Scientist: The target is a chaperone from Gammaproteobacteria, or possibly one domain of it. The site spans its N-terminal tail and nearby helices and loops, and the binder is an antibody Fv.

Target sequence: MKKTPLEEAIYAVGSARALAERIGVTSMAITQWKRRGVPAHRVHSIVAACSGAVSAQDLRPDIFRAAMTT

Starting design: VH: EVQLVQSGAEVKKPGASVKVSCKASGYTFTYSHIHWVRQAPGQGLEWIGGIAPAFGTTKYRQKFQGRVTMTADTSTSTVYMELSSLRSEDTAVYYCARIPVRVAGRYVIYGLDVWGQGTLVTVSS VL: DVQVTQSPSSLSASVGDRVTITCRSSQSILESNSYMDLSWYLHKPGKAPQLLIYEVSTRASGVPDRFSGSGSGTDFTLTISSLQPEDFATYYCMQDLDQILTFGQGTKVEIK

This is the structural model for those sequences.
Amino acid sequence: MKKTPLEEAIYAVGSARALAERIGVTSMAITQWKRRGVPAHRVHSIVAACSGAVSAQDLRPDIFRAAMTT
Amino acid sequence: EVQLVQSGAEVKKPGASVKVSCKASGYTFTYSHIHWVRQAPGQGLEWIGGIAPAFGTTKYRQKFQGRVTMTADTSTSTVYMELSSLRSEDTAVYYCARIPVRVAGRYVIYGLDVWGQGTLVTVSS
Amino acid sequence: DVQVTQSPSSLSASVGDRVTITCRSSQSILESNSYMDLSWYLHKPGKAPQLLIYEVSTRASGVPDRFSGSGSGTDFTLTISSLQPEDFATYYCMQDLDQILTFGQGTKVEIK
């Protein structure tokens, strides 16, 4: 079993509260995102808040794509 | 080679404080969390707390809350643990150990994979 | 907060024996959607602990395949399939739940 990308971001920062503070949201919002998924408009804030521990593609692969390598 | 090297043994009187250092080398310091674990004579391993050096985030075991402070100095790749109001029950070997964290999508180990050599702290009258 | 209990507290065994150590956590995993971060450590007097197993069942680098981990929910097991002379030590499980680490009380494996 392994952590989801959101759980990896929380782990890297050290707590859900710490991540929430860096983004400017409540810890409740982080808890809701664990269940419902990360909102698209929050993805880049999460990436910045965890200093790139996870990428936008990690958090929402349905919306964000990494450049293809040849 | 990944290493955690701790400061030397300490002898303290009850009521004093001790500050133990843990210097990391061989990896990117901010790509792991540092945890402190102690073992008193005849006892098992006891977690004290941990720090995320990249962010300064700390968590402490409840019984140490108010007596322990952990800090990180990224310029020297060193973590410090300070324990105050020492009692004889605080006599133990204190270890630092790391848990690597995910960076840029890389898979990492979620266990205490590298340990310092331990620091004996003796609290006696 | 979380309590982690190992069983047995000690055991005596011979080289070649199969050894099983169990670890039980008091923490509900309702806050975690089936993920439980549990690891196992070996500790010998005068040395730092050594990681054996992480993420319940993944062997750490350099750990012999006679060591295996299993479990789910609140119940976890470390198995040593054929005990070797170097395996006489104290073993600890550790739960990582939201960066709060909890060690079991340890299981001492002694030579018979």

Colleague: All structures and binding outcomes here are computed rather than measured. Numbering is sequential along each chain, and residues without a heavy-chain or light-chain label are the target's.

Scientist: Is the first candidate, heavy-chain A54L + heavy-chain V103Y + light-chain Q99M, a downgrade from the start?

Colleague: No, it is predicted to be a lateral move. The leucine gains contact with S51, while the tyrosine only grazes G52 and A53. The methionine keeps glutamine's contact with G14 but loses its packing and backbone hydrogen bond at Y11. The start remains the working design.

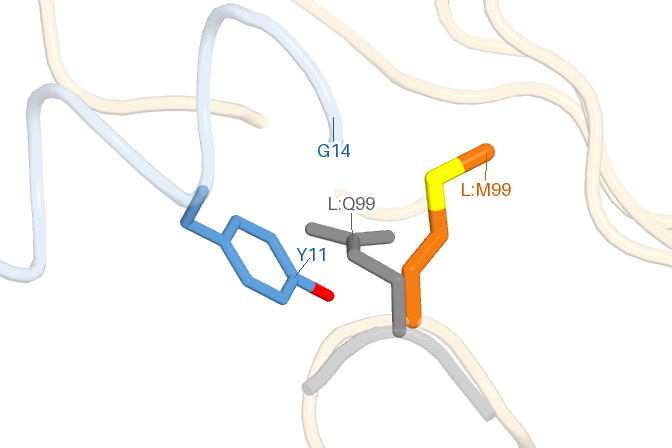
Light-chain Q99M near Y11 and G14, with the old side chain gray, the new one orange and target residues blue. The close-ups each come from a single predicted structure, whose polar contacts are dashed; the description keeps to bonds found in a majority of the models.

Scientist: Is light-chain Q99M alone worth pursuing?

Colleague: Yes, it is predicted to bind better and becomes the working design. This CDR-L3 residue again gives up Y11 and keeps G14, while heavy-chain V101 shifts from Y11 to A12. Those contacts don't explain the gain, which the two heavy-chain mutations apparently offset before.

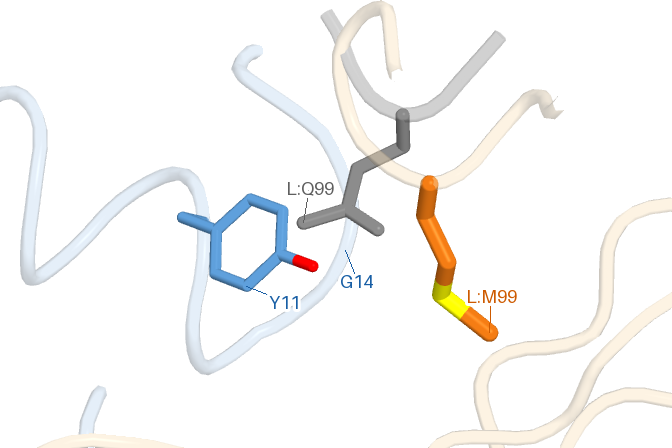
Light-chain Q99M beside Y11 and G14.

Scientist: Would heavy-chain A52Y + heavy-chain R102F make a stronger or weaker binder?

Colleague: Far weaker, by prediction. Beforehand, the alanine brushes A12 and V13, and the arginine forms salt bridges with E8 and D58. The candidate cannot be placed reliably, so crowding and lost charge pairing are only possible explanations.

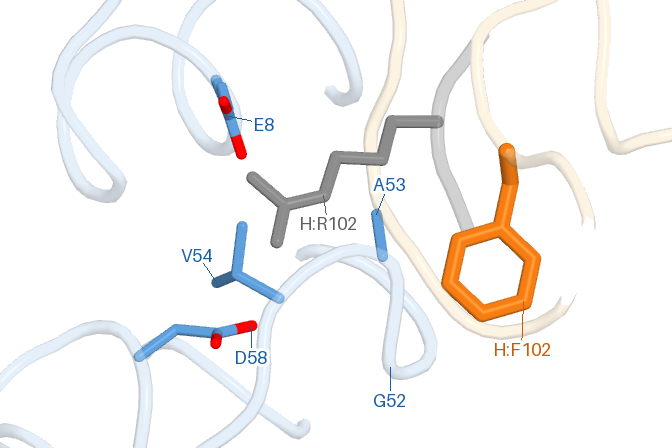
Heavy-chain R102F with E8, D58 and G52 through V54.

Scientist: Any binding penalty from heavy-chain Y110R + light-chain Y35W?

Colleague: None; it's a predicted bonus, and both carry forward. In CDR-H3, arginine turns a hydrogen bond with E8 into a salt bridge and still rests against Y11, though near the positive K3. In CDR-L1, tryptophan loses tyrosine's contact with K3 and just reaches M1. The salt bridge looks helpful, but neither mutation is isolated here.

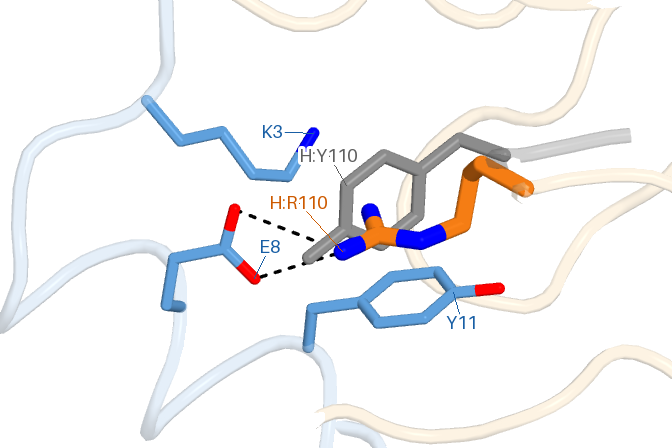
Heavy-chain Y110R among K3, E8 and Y11.

Scientist: Describe the change in predicted affinity from the reversal, heavy-chain R110Y.

Colleague: Predicted affinity falls. Tyrosine only skims K3 and E8, losing the salt bridge and the Y11 packing. This isolates the arginine, which stays: pairing with E8 seems to outweigh any repulsion from K3.

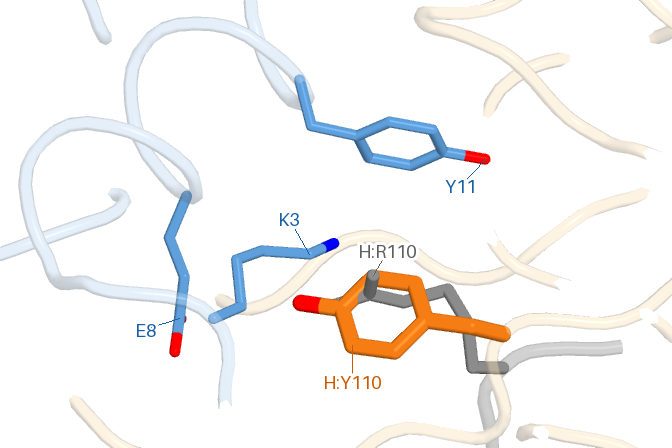
Heavy-chain R110Y among K3, E8 and Y11.

Scientist: Should light-chain M36W count as a downgrade?

Colleague: No, predicted binding is essentially level. Packing against M1 gives way to a backbone hydrogen bond with K3, while light-chain D37 loses its salt bridge to K3. The changes may cancel, and the methionine stays.

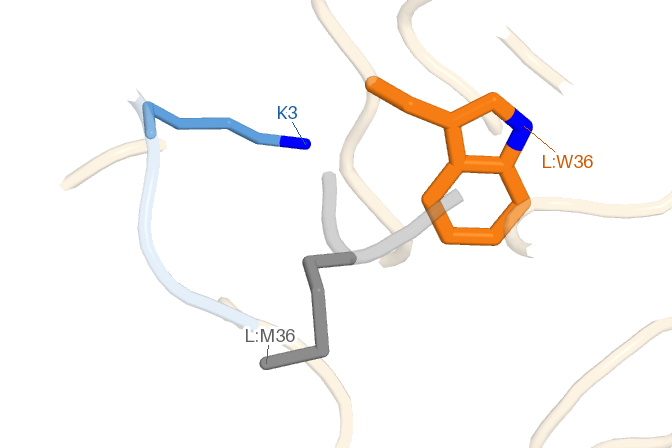
Light-chain M36W near K3, with the old binder laid onto the new pose.

Scientist: Is heavy-chain F55Y worth pursuing for binding?

Colleague: No, it is expected to bind worse. This CDR-H2 phenylalanine lies against A12, V13, R22, C50 and S51. Tyrosine adds a hydrogen bond to the C50 backbone but loses S51. That bond may not repay the cost of burying a hydroxyl in a partly nonpolar patch.

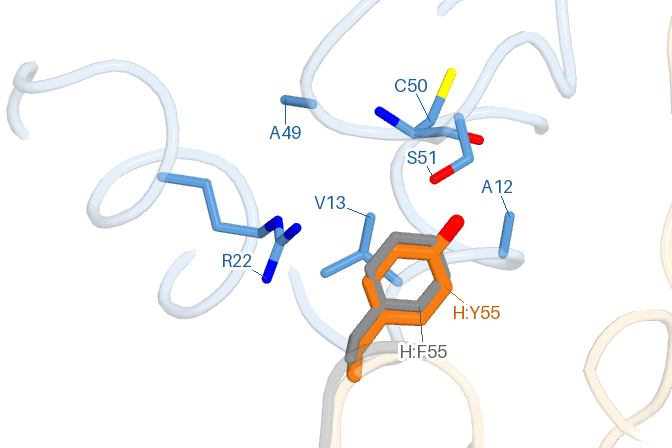
Heavy-chain F55Y with A12, V13, R22, C50 and S51.

Scientist: Stronger or weaker with heavy-chain V103F + light-chain I29L + light-chain W35Y?

Colleague: Stronger in the model, and this becomes the working design. Phenylalanine settles against G52 and A53, which valine hardly reaches; a flat ring plausibly suits such small loop residues. The restored tyrosine lies along K2 and K3, while the leucine, like the isoleucine, makes no lasting contact. Light-chain E31 also gains a salt bridge with K3. No single mutation can take the credit.

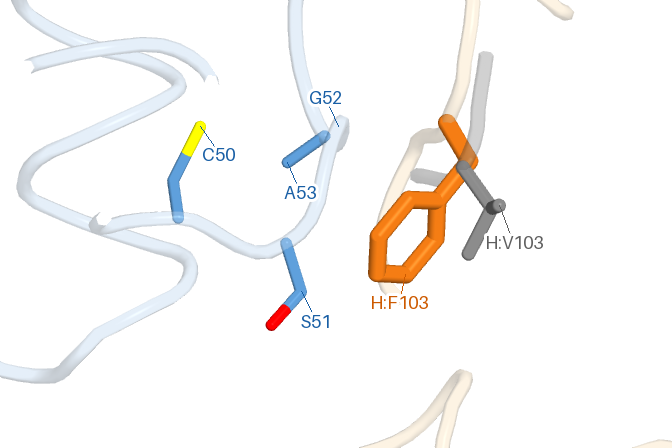
Heavy-chain V103F beside C50, S51, G52 and A53.

Scientist: Any penalty from heavy-chain I109V + heavy-chain R110Y?

Colleague: Yes, a large predicted penalty. Neither isoleucine nor valine holds the target. Tyrosine contacts K3 and Y11 but forfeits the E8 salt bridge, and the light-chain E31 bridge to K3 also goes. This fits the earlier reversal, though the valine may contribute.

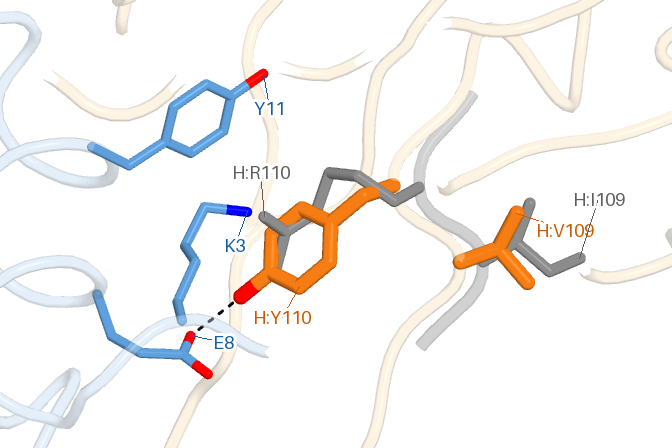
Heavy-chain I109V + heavy-chain R110Y with K3, E8 and Y11.

Scientist: How does predicted affinity respond to light-chain Y35D + light-chain D98G?

Colleague: Predicted affinity falls. The new aspartate meets M1 and K2, whereas tyrosine covers K2 and K3. Glycine drops faint contacts with I10 and Y11 but still grazes G14. Losing the ring or loosening CDR-L3 could be responsible.

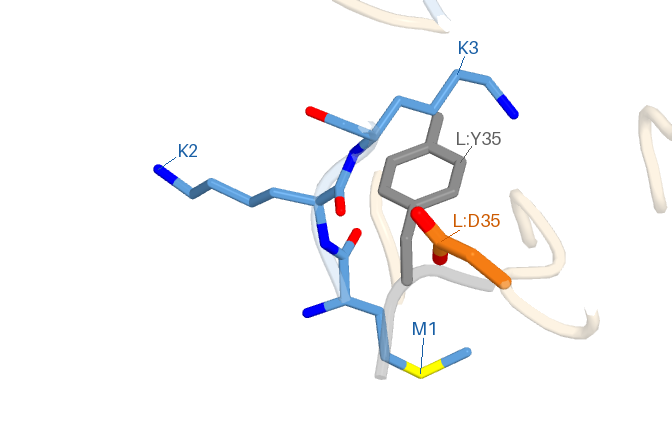
Light-chain Y35D beside M1, K2 and K3.

Scientist: Is heavy-chain A52Y by itself a downgrade?

Colleague: Yes, a large one by prediction. Tyrosine presses against A12 and V13, which alanine only brushes, and hydrogen-bonds to the C50 backbone. However, heavy-chain F55 loses A12 and V13, and heavy-chain T57 loses its bond to the V13 backbone. The bulk seems to displace useful neighbours.

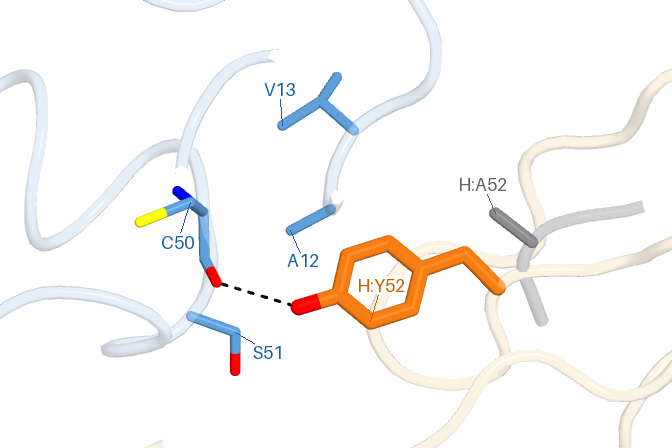
Heavy-chain A52Y with A12, V13, C50 and S51.

Scientist: Is heavy-chain F103Y + heavy-chain R110Y + light-chain N33D worth pursuing?

Colleague: No, modelled binding is far worse. Heavy-chain Y103 keeps G52 but loses A53. Heavy-chain Y110 leaves Y11 and offers E8 a hydrogen bond instead of a salt bridge. The aspartate trades asparagine's bond to the K2 backbone for a backbone bond with K34. Removing arginine is again a likely cause, though perhaps not the only one.

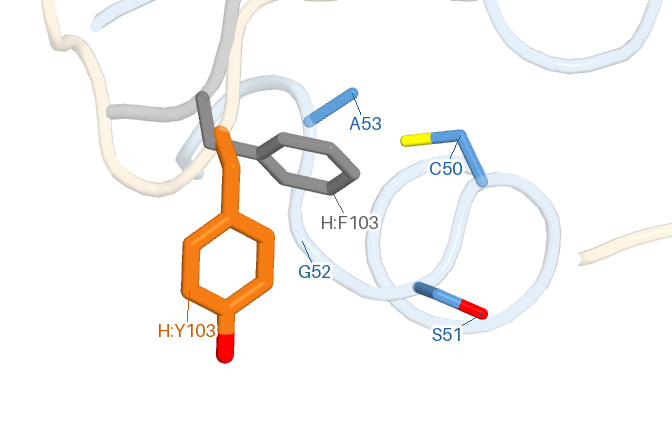
Heavy-chain F103Y beside C50, S51, G52 and A53.

Scientist: Would light-chain E31Y give a stronger or weaker binder?

Colleague: Neither; the prediction is comparable to before. Glutamate pairs with K3 but sits near the negative E7, whereas tyrosine leans on both. Exchanging attraction and repulsion for packing may come out even. The glutamate stays.

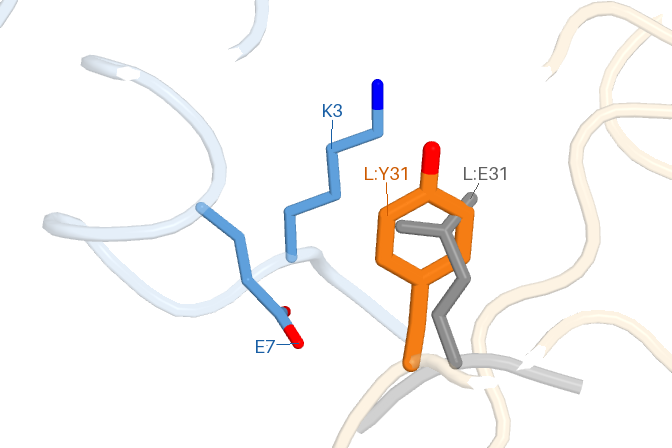
Light-chain E31Y with K3 and E7.

Scientist: Any binding penalty from light-chain S34W?

Colleague: Yes, a predicted penalty. Serine just grazes M1, while tryptophan lies against E7. Meanwhile heavy-chain R110 loses Y11 and light-chain E31 loses its K3 bridge, suggesting that the large ring shifts the interface.

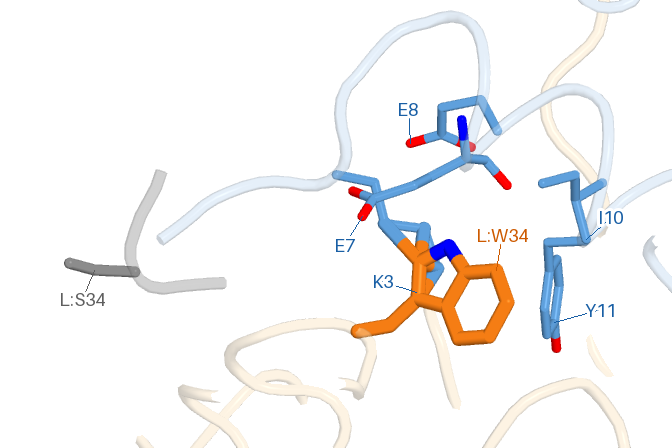
Light-chain S34W with K3, E7, E8, I10 and Y11, with the old binder laid onto the new pose.

Scientist: Describe the effect of heavy-chain F103Y + light-chain Y35D + light-chain D98Q.

Colleague: Predicted affinity falls. The new tyrosine again loses A53. The new aspartate gives up packing along K2 and K3 and pairs with K34, but approaches the like-charged E7. Glutamine keeps its predecessor's faint contacts with I10, Y11 and G14. The individual costs can't be separated.

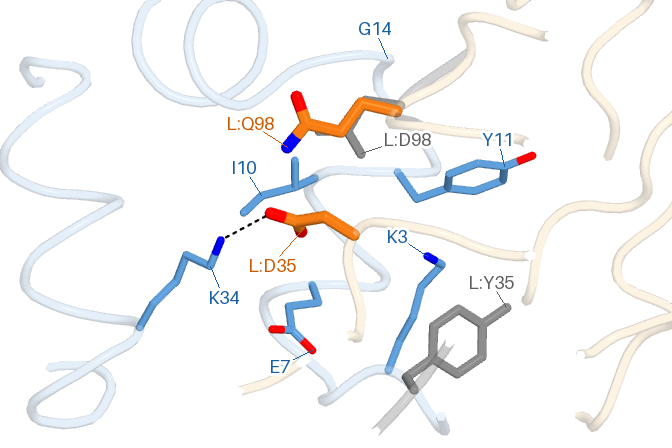
Light-chain Y35D + light-chain D98Q near K3, E7, Y11 and K34, with the old binder laid onto the new pose.

Scientist: Is heavy-chain T57I + heavy-chain K59L + light-chain S34I a downgrade?

Colleague: Yes, a large predicted downgrade. Threonine and lysine hydrogen-bond to the backbones of V13 and G14, which nonpolar side chains cannot do. Heavy-chain I57 meets A18 instead, heavy-chain L59 only skims G14, and light-chain I34 loses serine's faint touch on M1. The missing hydrogen bonds are the likeliest cause.

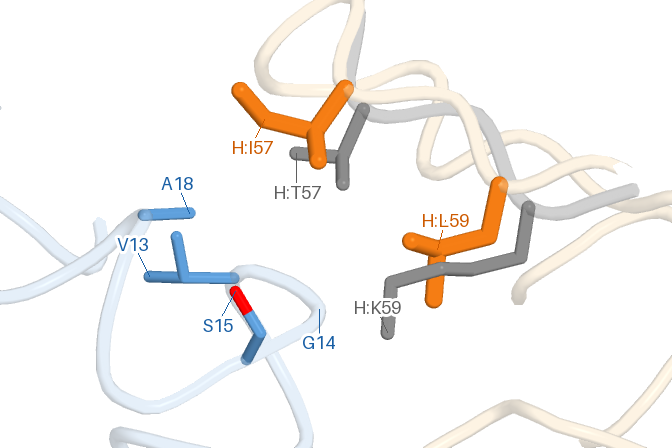
Heavy-chain T57I + heavy-chain K59L with V13, G14, S15 and A18.

Scientist: Which design comes out best overall?

Colleague: The one carrying heavy-chain V103F + heavy-chain Y110R + light-chain I29L + light-chain Q99M. It is predicted to bind far better than the start, with a confidently modelled interface.

Final design: VH: EVQLVQSGAEVKKPGASVKVSCKASGYTFTYSHIHWVRQAPGQGLEWIGGIAPAFGTTKYRQKFQGRVTMTADTSTSTVYMELSSLRSEDTAVYYCARIPVRFAGRYVIRGLDVWGQGTLVTVSS VL: DVQVTQSPSSLSASVGDRVTITCRSSQSLLESNSYMDLSWYLHKPGKAPQLLIYEVSTRASGVPDRFSGSGSGTDFTLTISSLQPEDFATYYCMQDLDMILTFGQGTKVEIK

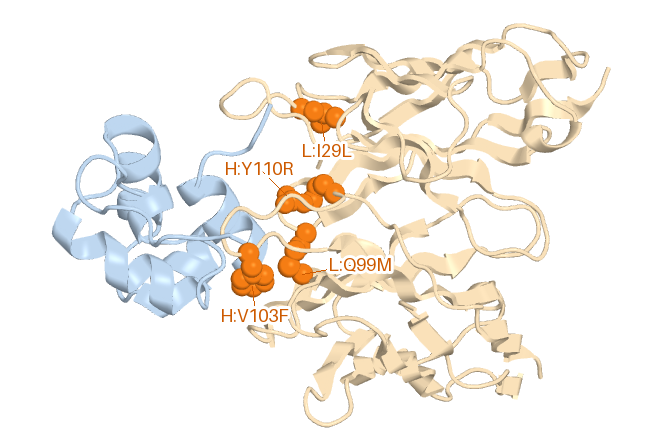
The final complex, with the target pale blue, the binder pale orange and side chains that differ from the start as orange spheres.

Scientist: So what does this target want from a binder?

Colleague: The predictions favor arginine at heavy-chain 110, pairing with E8 and resting against Y11. Heavy-chain H33 and light-chain D96 also hold Y11, though neither is varied. Around A12 through G14, they favor phenylalanine at heavy-chain 55, a small residue at heavy-chain 52 and, probably, hydrogen-bond donors at heavy-chain 57 and 59. Methionine is preferred to glutamine at light-chain 99, for unclear reasons.

On the weaker evidence of combined mutations, they favor phenylalanine at heavy-chain 103 over G52 and A53, and tyrosine rather than aspartate at light-chain 35 along K2 and K3. They disfavor tyrosine at heavy-chain 52, 55 or 110 and tryptophan at light-chain 34, where new contacts, if any, come at the expense of existing ones.